Side-chain swaps in a nanobody against a DUF3024 protein

A tryptophan set among aspartates and glutamates marks the binding site on this target, a DUF3024 domain-containing protein from Pseudomonadota. The binder is a nanobody of 115 residues. Every structure, gain, loss and neutral effect described here is a computational estimate, not a measurement.

Target sequence: MKWTNWILIQVDRLLPARRITIVEADTPPQKLPRRNLVLAREDNEDWAVAFRCPCGCGKRLELLLIEEANPNWSINISKEGKPTLHPSVWLKGGCKSHFWLRNGKIIWV

Starting binder sequence: QLQLVESGGGLVQAGGSMRLSCAASRNLTYFEVGWHRQAPGKQRELVAKIYRTNTDYADSVKGRFTISRDNTKNTVYLQMNSLKVEDTAVYYCAAKVYGDPTLYWGQGTQVTVSS

Predicted structure:
Amino acid sequence: MKWTNWILIQVDRLLPARRITIVEADTPPQKLPRRNLVLAREDNEDWAVAFRCPCGCGKRLELLLIEEANPNWSINISKEGKPTLHPSVWLKGGCKSHFWLRNGKIIWV
Amino acid sequence: QLQLVESGGGLVQAGGSMRLSCAASRNLTYFEVGWHRQAPGKQRELVAKIYRTNTDYADSVKGRFTISRDNTKNTVYLQMNSLKVEDTAVYYCAAKVYGDPTLYWGQGTQVTVSS
Repeated sequence: MKWTNWILIQVDRLLPARRITIVEADTPPQKLPRRNLVLAREDNEDWAVAFRCPCGCGKRLELLLIEEANPNWSINISKEGKPTLHPSVWLKGGCKSHFWLRNGKIIWV
Repeated sequence: QLQLVESGGGLVQAGGSMRLSCAASRNLTYFEVGWHRQAPGKQRELVAKIYRTNTDYADSVKGRFTISRDNTKNTVYLQMNSLKVEDTAVYYCAAKVYGDPTLYWGQGTQVTVSS
């Protein structure tokens, strides 16, 4: 909902930028940090990134980075460890969140 | 791109056994992998599929065929027991990212069951 997205945008501005941890695996762990992301990287390939939905619903998001997936994402990590995802994340069910992740900050659509 | 190569086909007598292999060019963790077959003049049909630990089989092969995977070798197997002449077909390995309709196909391997 648009008003809840506006509230989430305001709350998120007060919080630190999200950071990313890389694990040596082909899948992210089942247990996730509260806000930060986990990237599964193995054999010089990025497989997936996982994090909790930034809307606060608690849903686990697992986004595939492999080219065979549709949809798939790409990730860039700044010198400070702040992730950027491309393209946006758009959940078609549940909370129906729609957002960009840029330099560790959520930008709601 | 994901590439799949089938092997292990050939000639076998009815009642015999055969194992097909599908070697992938990359890890199959996020993929649902299936074996399909096509007899001459017939449509290609799904025989068995596997995603993670979940398997599913066509009714015509239940109890006779077993699909399995070895992620350390990027390989999926089809163990075919109690073969019947009706099992004669070209067998294809196919894979897709789970939830994605796009299939990646192998070239096929011939299985011929003689009486």

Residues are numbered sequentially along each chain, not by an antibody scheme. In the starting model, the binder's CDR1 loop lies across target Trp47 and its surroundings, while CDR3 and the binder's first two residues meet the target loop running from Glu67 to Asn70. Each trial alters the parent sequence, meaning the best binder so far, and is compared with it.

1. Is the Y104H variant likely to gain or lose affinity for the target? It is predicted to lose affinity, so the parent sequence stands. In CDR3, binder Tyr104 rests against target Glu68, which the smaller histidine only grazes. Elsewhere, binder Leu2 and Thr29 stop packing against target Glu68 and Asp26, respectively, although binder Tyr30 gains packing with target Glu62. The larger ring may help seat the binder as a whole.

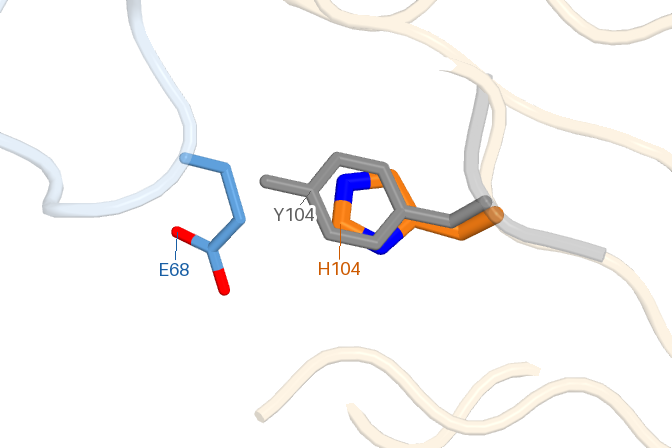
The Y104H swap beside target Glu68, with the old side chain in gray, the new one in orange and the target in blue. Here and below, any dashes link polar atoms that lie close in one sampled model; the description keeps to bonds found in a majority of the models.

2. Does binding rise after T29R? No, predicted binding falls sharply, and the swap is dropped. Binder Thr29, in CDR1, sits against target Asp26 and hydrogen-bonds to it. With arginine there, the model finds no dependable placement for the binder. A positive charge beside an aspartate looks attractive, but this side chain may be too long for such a close approach.

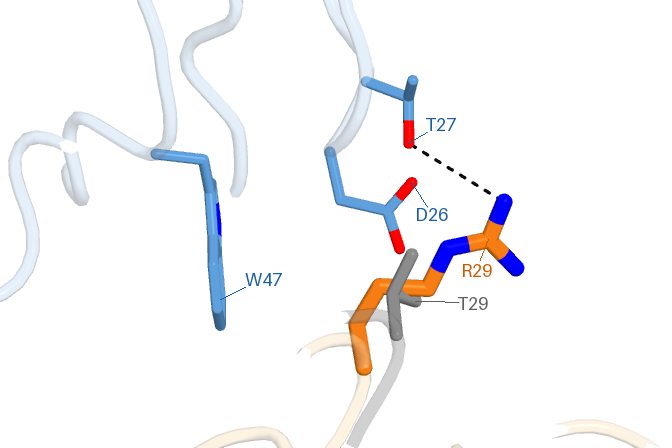
The T29R swap with target Asp26, Thr27 and Trp47.

3. Is it true or false that N27R/Y30T changes binding very little relative to the parent sequence? False; modelled binding deteriorates greatly, and the pair is set aside. In CDR1, binder Asn27 hydrogen-bonds to target Asp26 and touches Trp47. Binder Tyr30 nestles among target Thr27, Trp47, Ala48 and Leu64 and hydrogen-bonds to Glu62. The variant has no reliable bound structure. Threonine probably cannot fill the tyrosine's space, but this trial alone cannot divide the blame between the swaps.

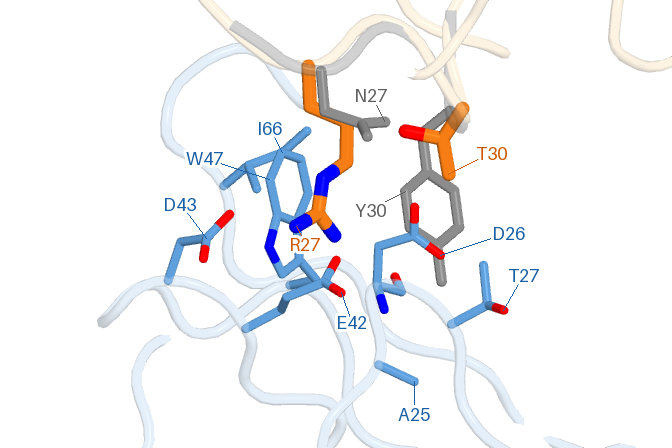
The N27R/Y30T variant laid onto the earlier design's pose, near target residues including Asp26, Thr27, Glu42, Asp43 and Trp47.

4. How does R26N/F31Y affect this binder? The variant is expected to underperform the parent sequence by a wide margin and is not kept. Binder Arg26, in CDR1, forms salt bridges with target Glu45 and Glu68 and lies along Trp47, Ile66 and Glu68. Binder Phe31, in the same loop, also contacts target Ile66 and Glu68. After the swaps, the binder's position is uncertain. Asparagine lacks arginine's charge and reach, while tyrosine adds a hydroxyl that needs room, and either change could be responsible.

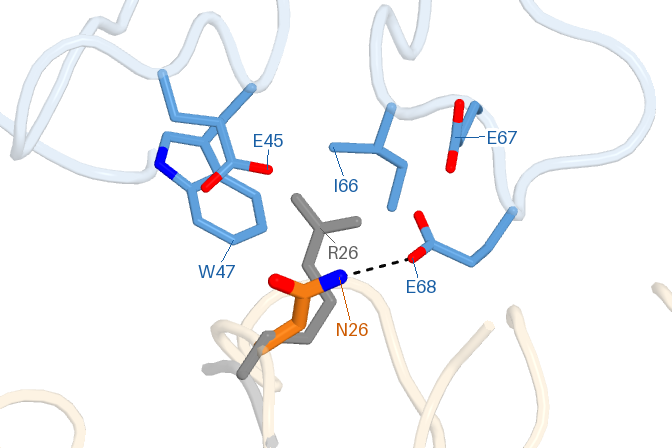
The R26N swap with target Glu45, Trp47, Ile66, Glu67 and Glu68.

5. Should the Y30N variant gain or lose affinity? It is predicted to lose a great deal, leaving the parent sequence in place. Binder Tyr30 offers a broad ring to the patch around target Trp47 and Leu64, along with a hydrogen bond to Glu62. With asparagine, no convincing complex emerges. Because this swap comes alone, it shows that the model depends on the tyrosine, probably because a short polar side chain cannot cover the same surface.

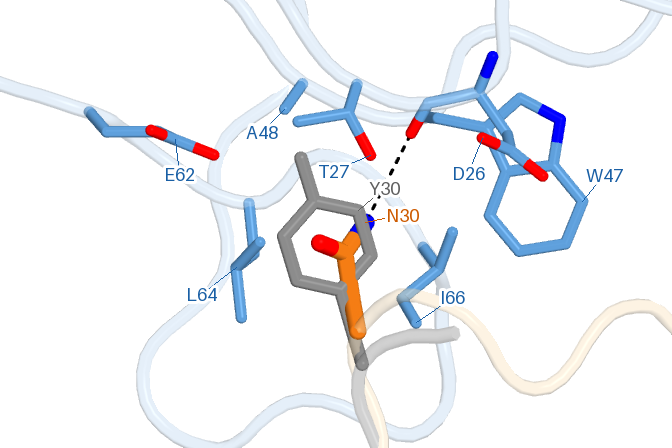
The Y30N swap among target residues including Thr27, Trp47, Ala48, Glu62 and Leu64.

6. Does D100T raise binding? No, computed binding stays about level, and the parent sequence is retained. Binder Asp100, in CDR3, leans on target Asn70 and hydrogen-bonds to its backbone. Threonine keeps the packing but gives up the bond. Either that bond is worth little, or its loss is offset by removing a negative charge near an acidic surface.

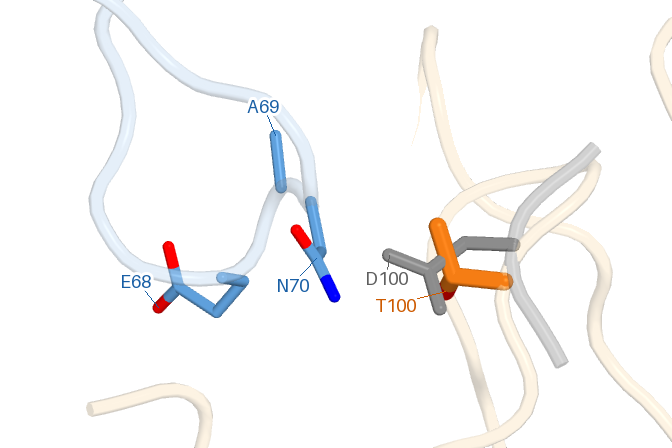
The D100T swap with target Glu68, Ala69 and Asn70.

7. Is it true or false that D100N makes little difference to binding? False; predicted binding improves, and this variant becomes the parent sequence. Binder Asn100 packs against target Asn70 and bonds to its backbone just as aspartate does, so the contacts alone do not explain the gain. A plausible reading is that asparagine eases repulsion from the target's nearby glutamates while keeping the bond, whereas threonine trades one benefit for the other.

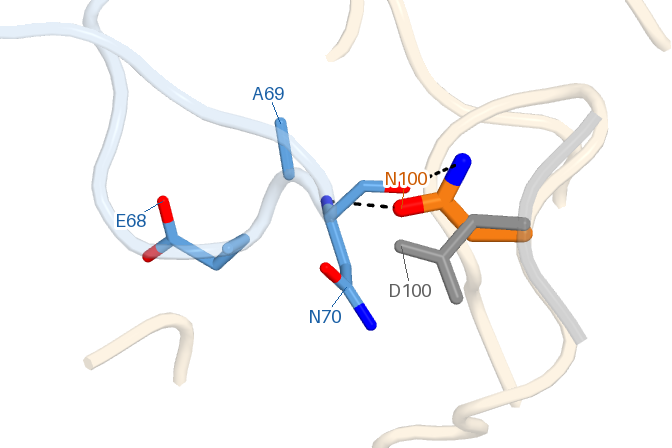
The D100N swap with target Glu68, Ala69 and Asn70.

8. How does N27I/V97L compare with the parent sequence? It is computed to perform far worse, and neither swap is carried forward. Isoleucine has no side-chain group to replace the hydrogen bond from binder Asn27 to target Asp26. In CDR3, binder Val97 fits against target Glu68 and Ala69, where the longer leucine might crowd the loop. The variant cannot be placed with confidence, so both explanations remain possibilities.

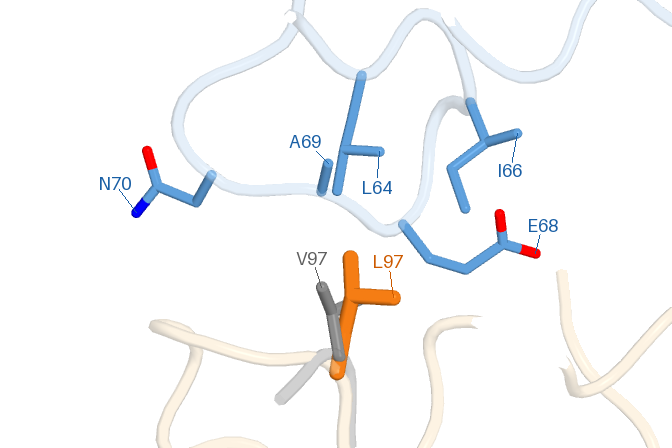
The V97L swap with target Leu64, Ile66, Glu68, Ala69 and Asn70.

9. Is T29S likely to gain or lose affinity? Likely neither; predicted affinity holds, and the parent sequence keeps its threonine. Binder Ser29 preserves the hydrogen bond to target Asp26 but loses the packing that threonine provides. This suggests that the small hydroxyl-bearing side chain is what counts, and that threonine's methyl group is largely dispensable.

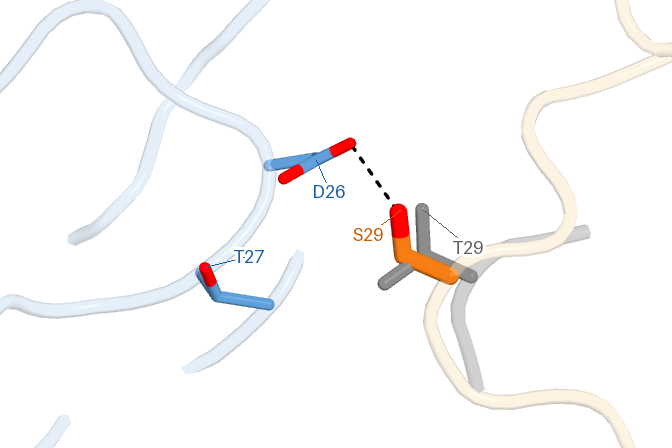
The T29S swap with target Asp26 and Thr27.

10. Does binding rise with T29V/V97K? No, modelled binding drops steeply, and the pair is discarded. No trustworthy arrangement of the complex is found. Valine resembles binder Thr29 in shape but has no hydroxyl to offer target Asp26. Lysine puts a long, charged chain where binder Val97 sits against target Glu68 and Ala69. The missing hydroxyl, the added bulk or both could account for the loss.

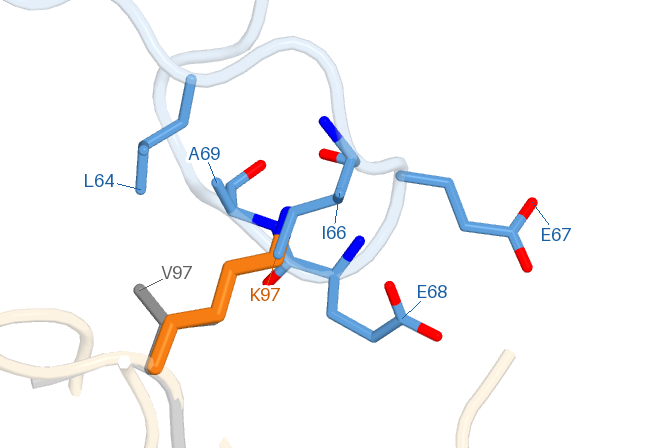
The V97K swap, with the variant laid onto the earlier design's pose, beside target Leu64, Ile66, Glu67, Glu68 and Ala69.

11. Is it true or false that R26K leaves binding nearly unchanged? False; binding is predicted to improve, and the swap joins D100N in the parent sequence. Binder Lys26 retains the salt bridges to target Glu45 and Glu68 and the contact with Trp47. In this model, its other packing shifts from target Ile66 and Glu68 to Glu45. Lysine's compact charged tip may fit between the glutamates more comfortably than arginine's broad one.

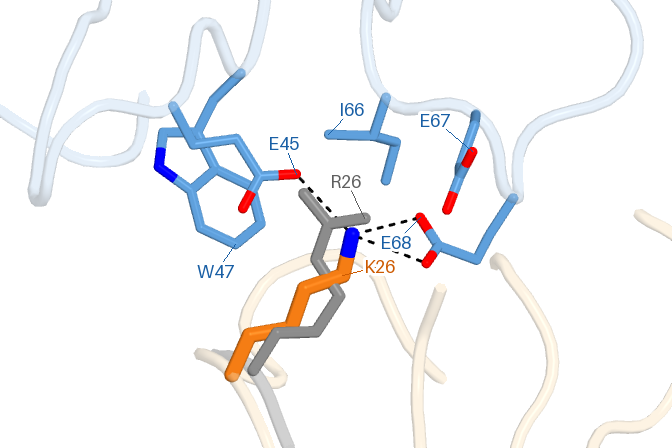
The R26K swap with target Glu45, Trp47, Ile66, Glu67 and Glu68.

12. What does T29H do to this binder? The variant is expected to underperform the parent sequence and is left behind. Binder His29 touches target Thr27, giving up both the hydrogen bond and the packing that threonine has with target Asp26. Histidine can form hydrogen bonds, but its ring apparently cannot put a donor where threonine or serine does.

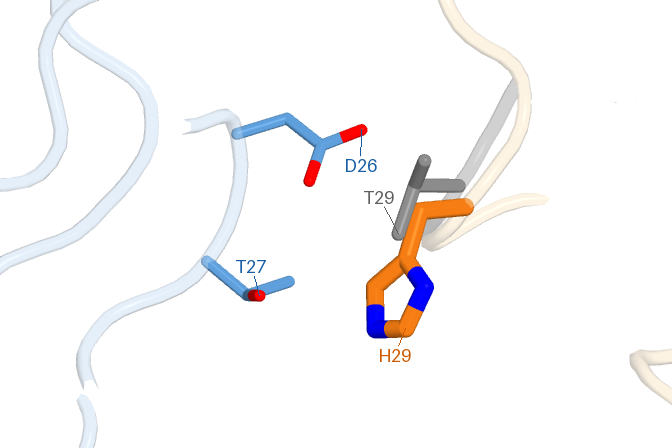
The T29H swap with target Asp26 and Thr27.

13. Would the F31W variant gain or lose affinity? A large loss is predicted, so phenylalanine stays. Binder Trp31 lies against target Ile66 and Glu68, the same partners that Phe31 has, and the contacts therefore leave the result unexplained. The larger ring system may strain the fit or disturb the shape of CDR1.

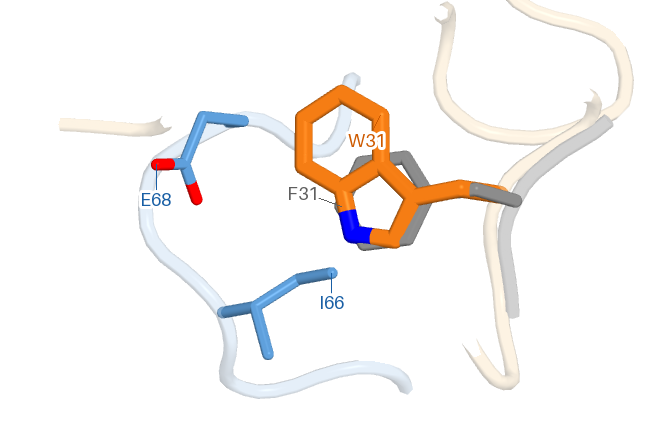
The F31W swap with target Ile66 and Glu68.

14. Does binding increase after Y104D? No, computed binding falls heavily, and the parent sequence is unchanged. Binder Tyr104 packs against target Glu68, whereas aspartate makes no lasting contact with the target. Binder Thr29 also loses its packing with target Asp26. The penalty exceeds that for histidine, plausibly because aspartate removes the ring altogether and brings a negative charge toward a glutamate.

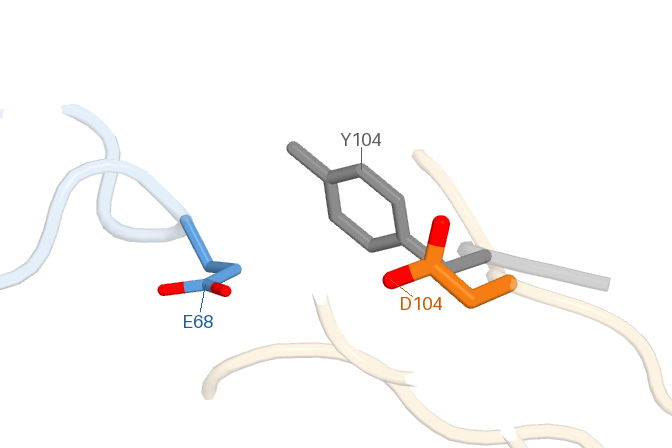
The Y104D swap beside target Glu68.

15. Is it true or false that T29Y has little effect on binding? False; predicted binding weakens, and the swap is not adopted. Like histidine, tyrosine at binder position 29 rests on target Thr27 and forfeits the hydrogen bond and packing with Asp26. An aromatic contact with the neighboring residue seems a poor substitute for that short polar link.

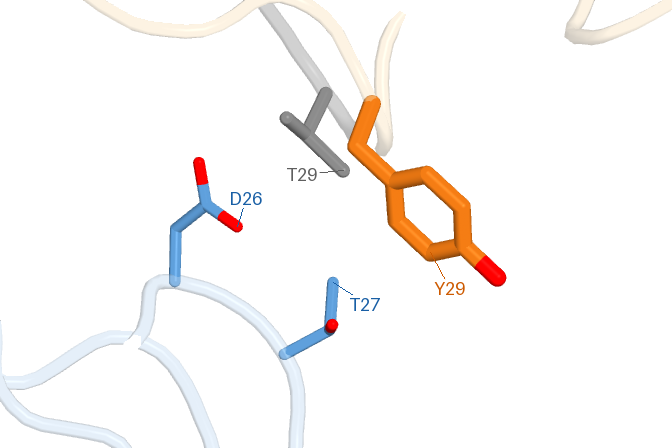
The T29Y swap with target Asp26 and Thr27.

16. How does N27R/P101T fare against the parent sequence? It is predicted to outperform it, and both swaps are carried forward. Binder Asn27 hydrogen-bonds to target Asp26 and contacts Asp26 and Trp47. Arginine keeps that packing, extends it to target Glu42, and forms salt bridges with Asp26, Glu42 and Asp43. At binder position 101, in CDR3, neither proline nor threonine touches the target consistently. The salt bridges are the likelier source of the gain, though the swaps are not tested separately and replacing proline could alter the loop. The result also suggests that losing binder Tyr30 is the main problem in trial 3.

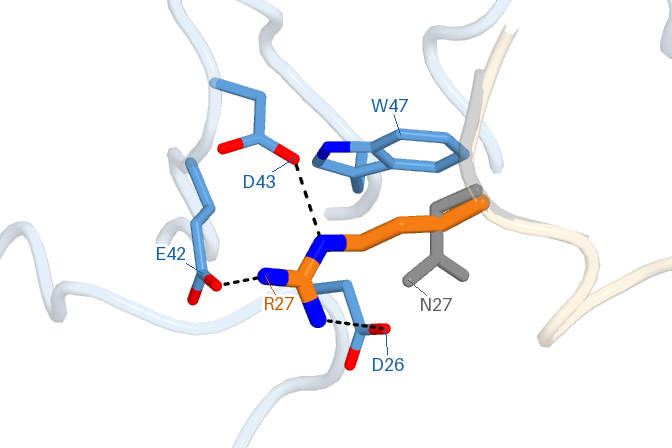
The N27R swap with target Asp26, Glu42, Asp43 and Trp47.

17. Is the K26W variant likely to gain or lose affinity? It is predicted to suffer a large loss, so lysine remains. Binder Trp26 lies against target Glu45 and Trp47 but cannot reproduce lysine's salt bridges to Glu45 and Glu68. Binder Tyr30 also loses its packing with target Glu62. Positive charge appears to matter more at this position than a large aromatic surface.

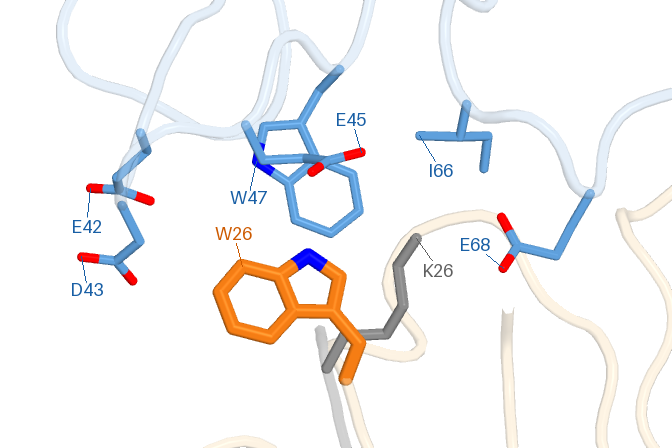
The K26W swap among target residues including Glu45, Trp47, Ile66 and Glu68.

The best design overall comes from trial 16 and carries R26K/N27R/D100N/P101T. It ranks far above the starting binder in the predictions, and its interface is modelled with confidence.

Final binder sequence: QLQLVESGGGLVQAGGSMRLSCAASKRLTYFEVGWHRQAPGKQRELVAKIYRTNTDYADSVKGRFTISRDNTKNTVYLQMNSLKVEDTAVYYCAAKVYGNTTLYWGQGTQVTVSS

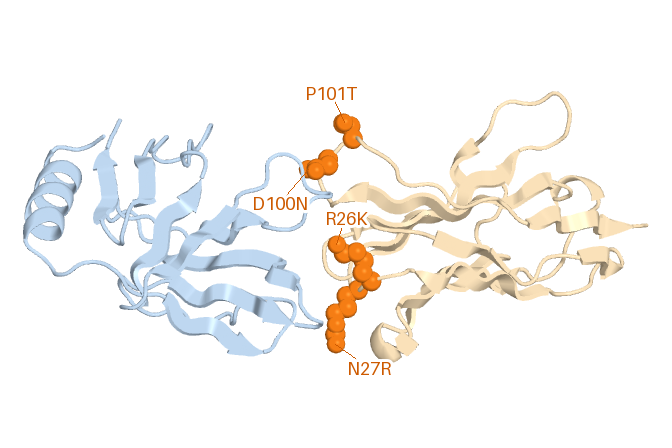
The whole final complex, with the target in pale blue, the binder in pale orange and the side chains that differ from the start as orange spheres.

Against this target, the predictions favor positive charge at particular places around its Trp47. Binder position 26 does best with lysine, bridging target Glu45 and Glu68. Arginine at binder position 27, adopted together with Thr101, reaches target Asp26, Glu42 and Asp43. Binder position 29 prefers a small hydroxyl-bearing residue, threonine or serine, to bond with target Asp26, and binder position 100 favors a neutral asparagine that holds the backbone of target Asn70.

The models also favor keeping the binder's aromatic contacts: Tyr30 on the patch around target Trp47, Phe31 against target Ile66 and Glu68, and Tyr104 against target Glu68. Binder Val97 is a sensible residue to retain, although it is only ever changed alongside another. The backbone hydrogen bonds from binder Gln1 and Leu2 to target Glu67 and Glu68 persist but are untested.

The predictions argue against giving up the binder's charge at position 26, putting bulky residues at 29, shrinking the tyrosines at 30 and 104, enlarging 31 to tryptophan, or placing aspartate at 100 or 104. Even on this acidic surface, a positive side chain appears to help only where its length and shape fit.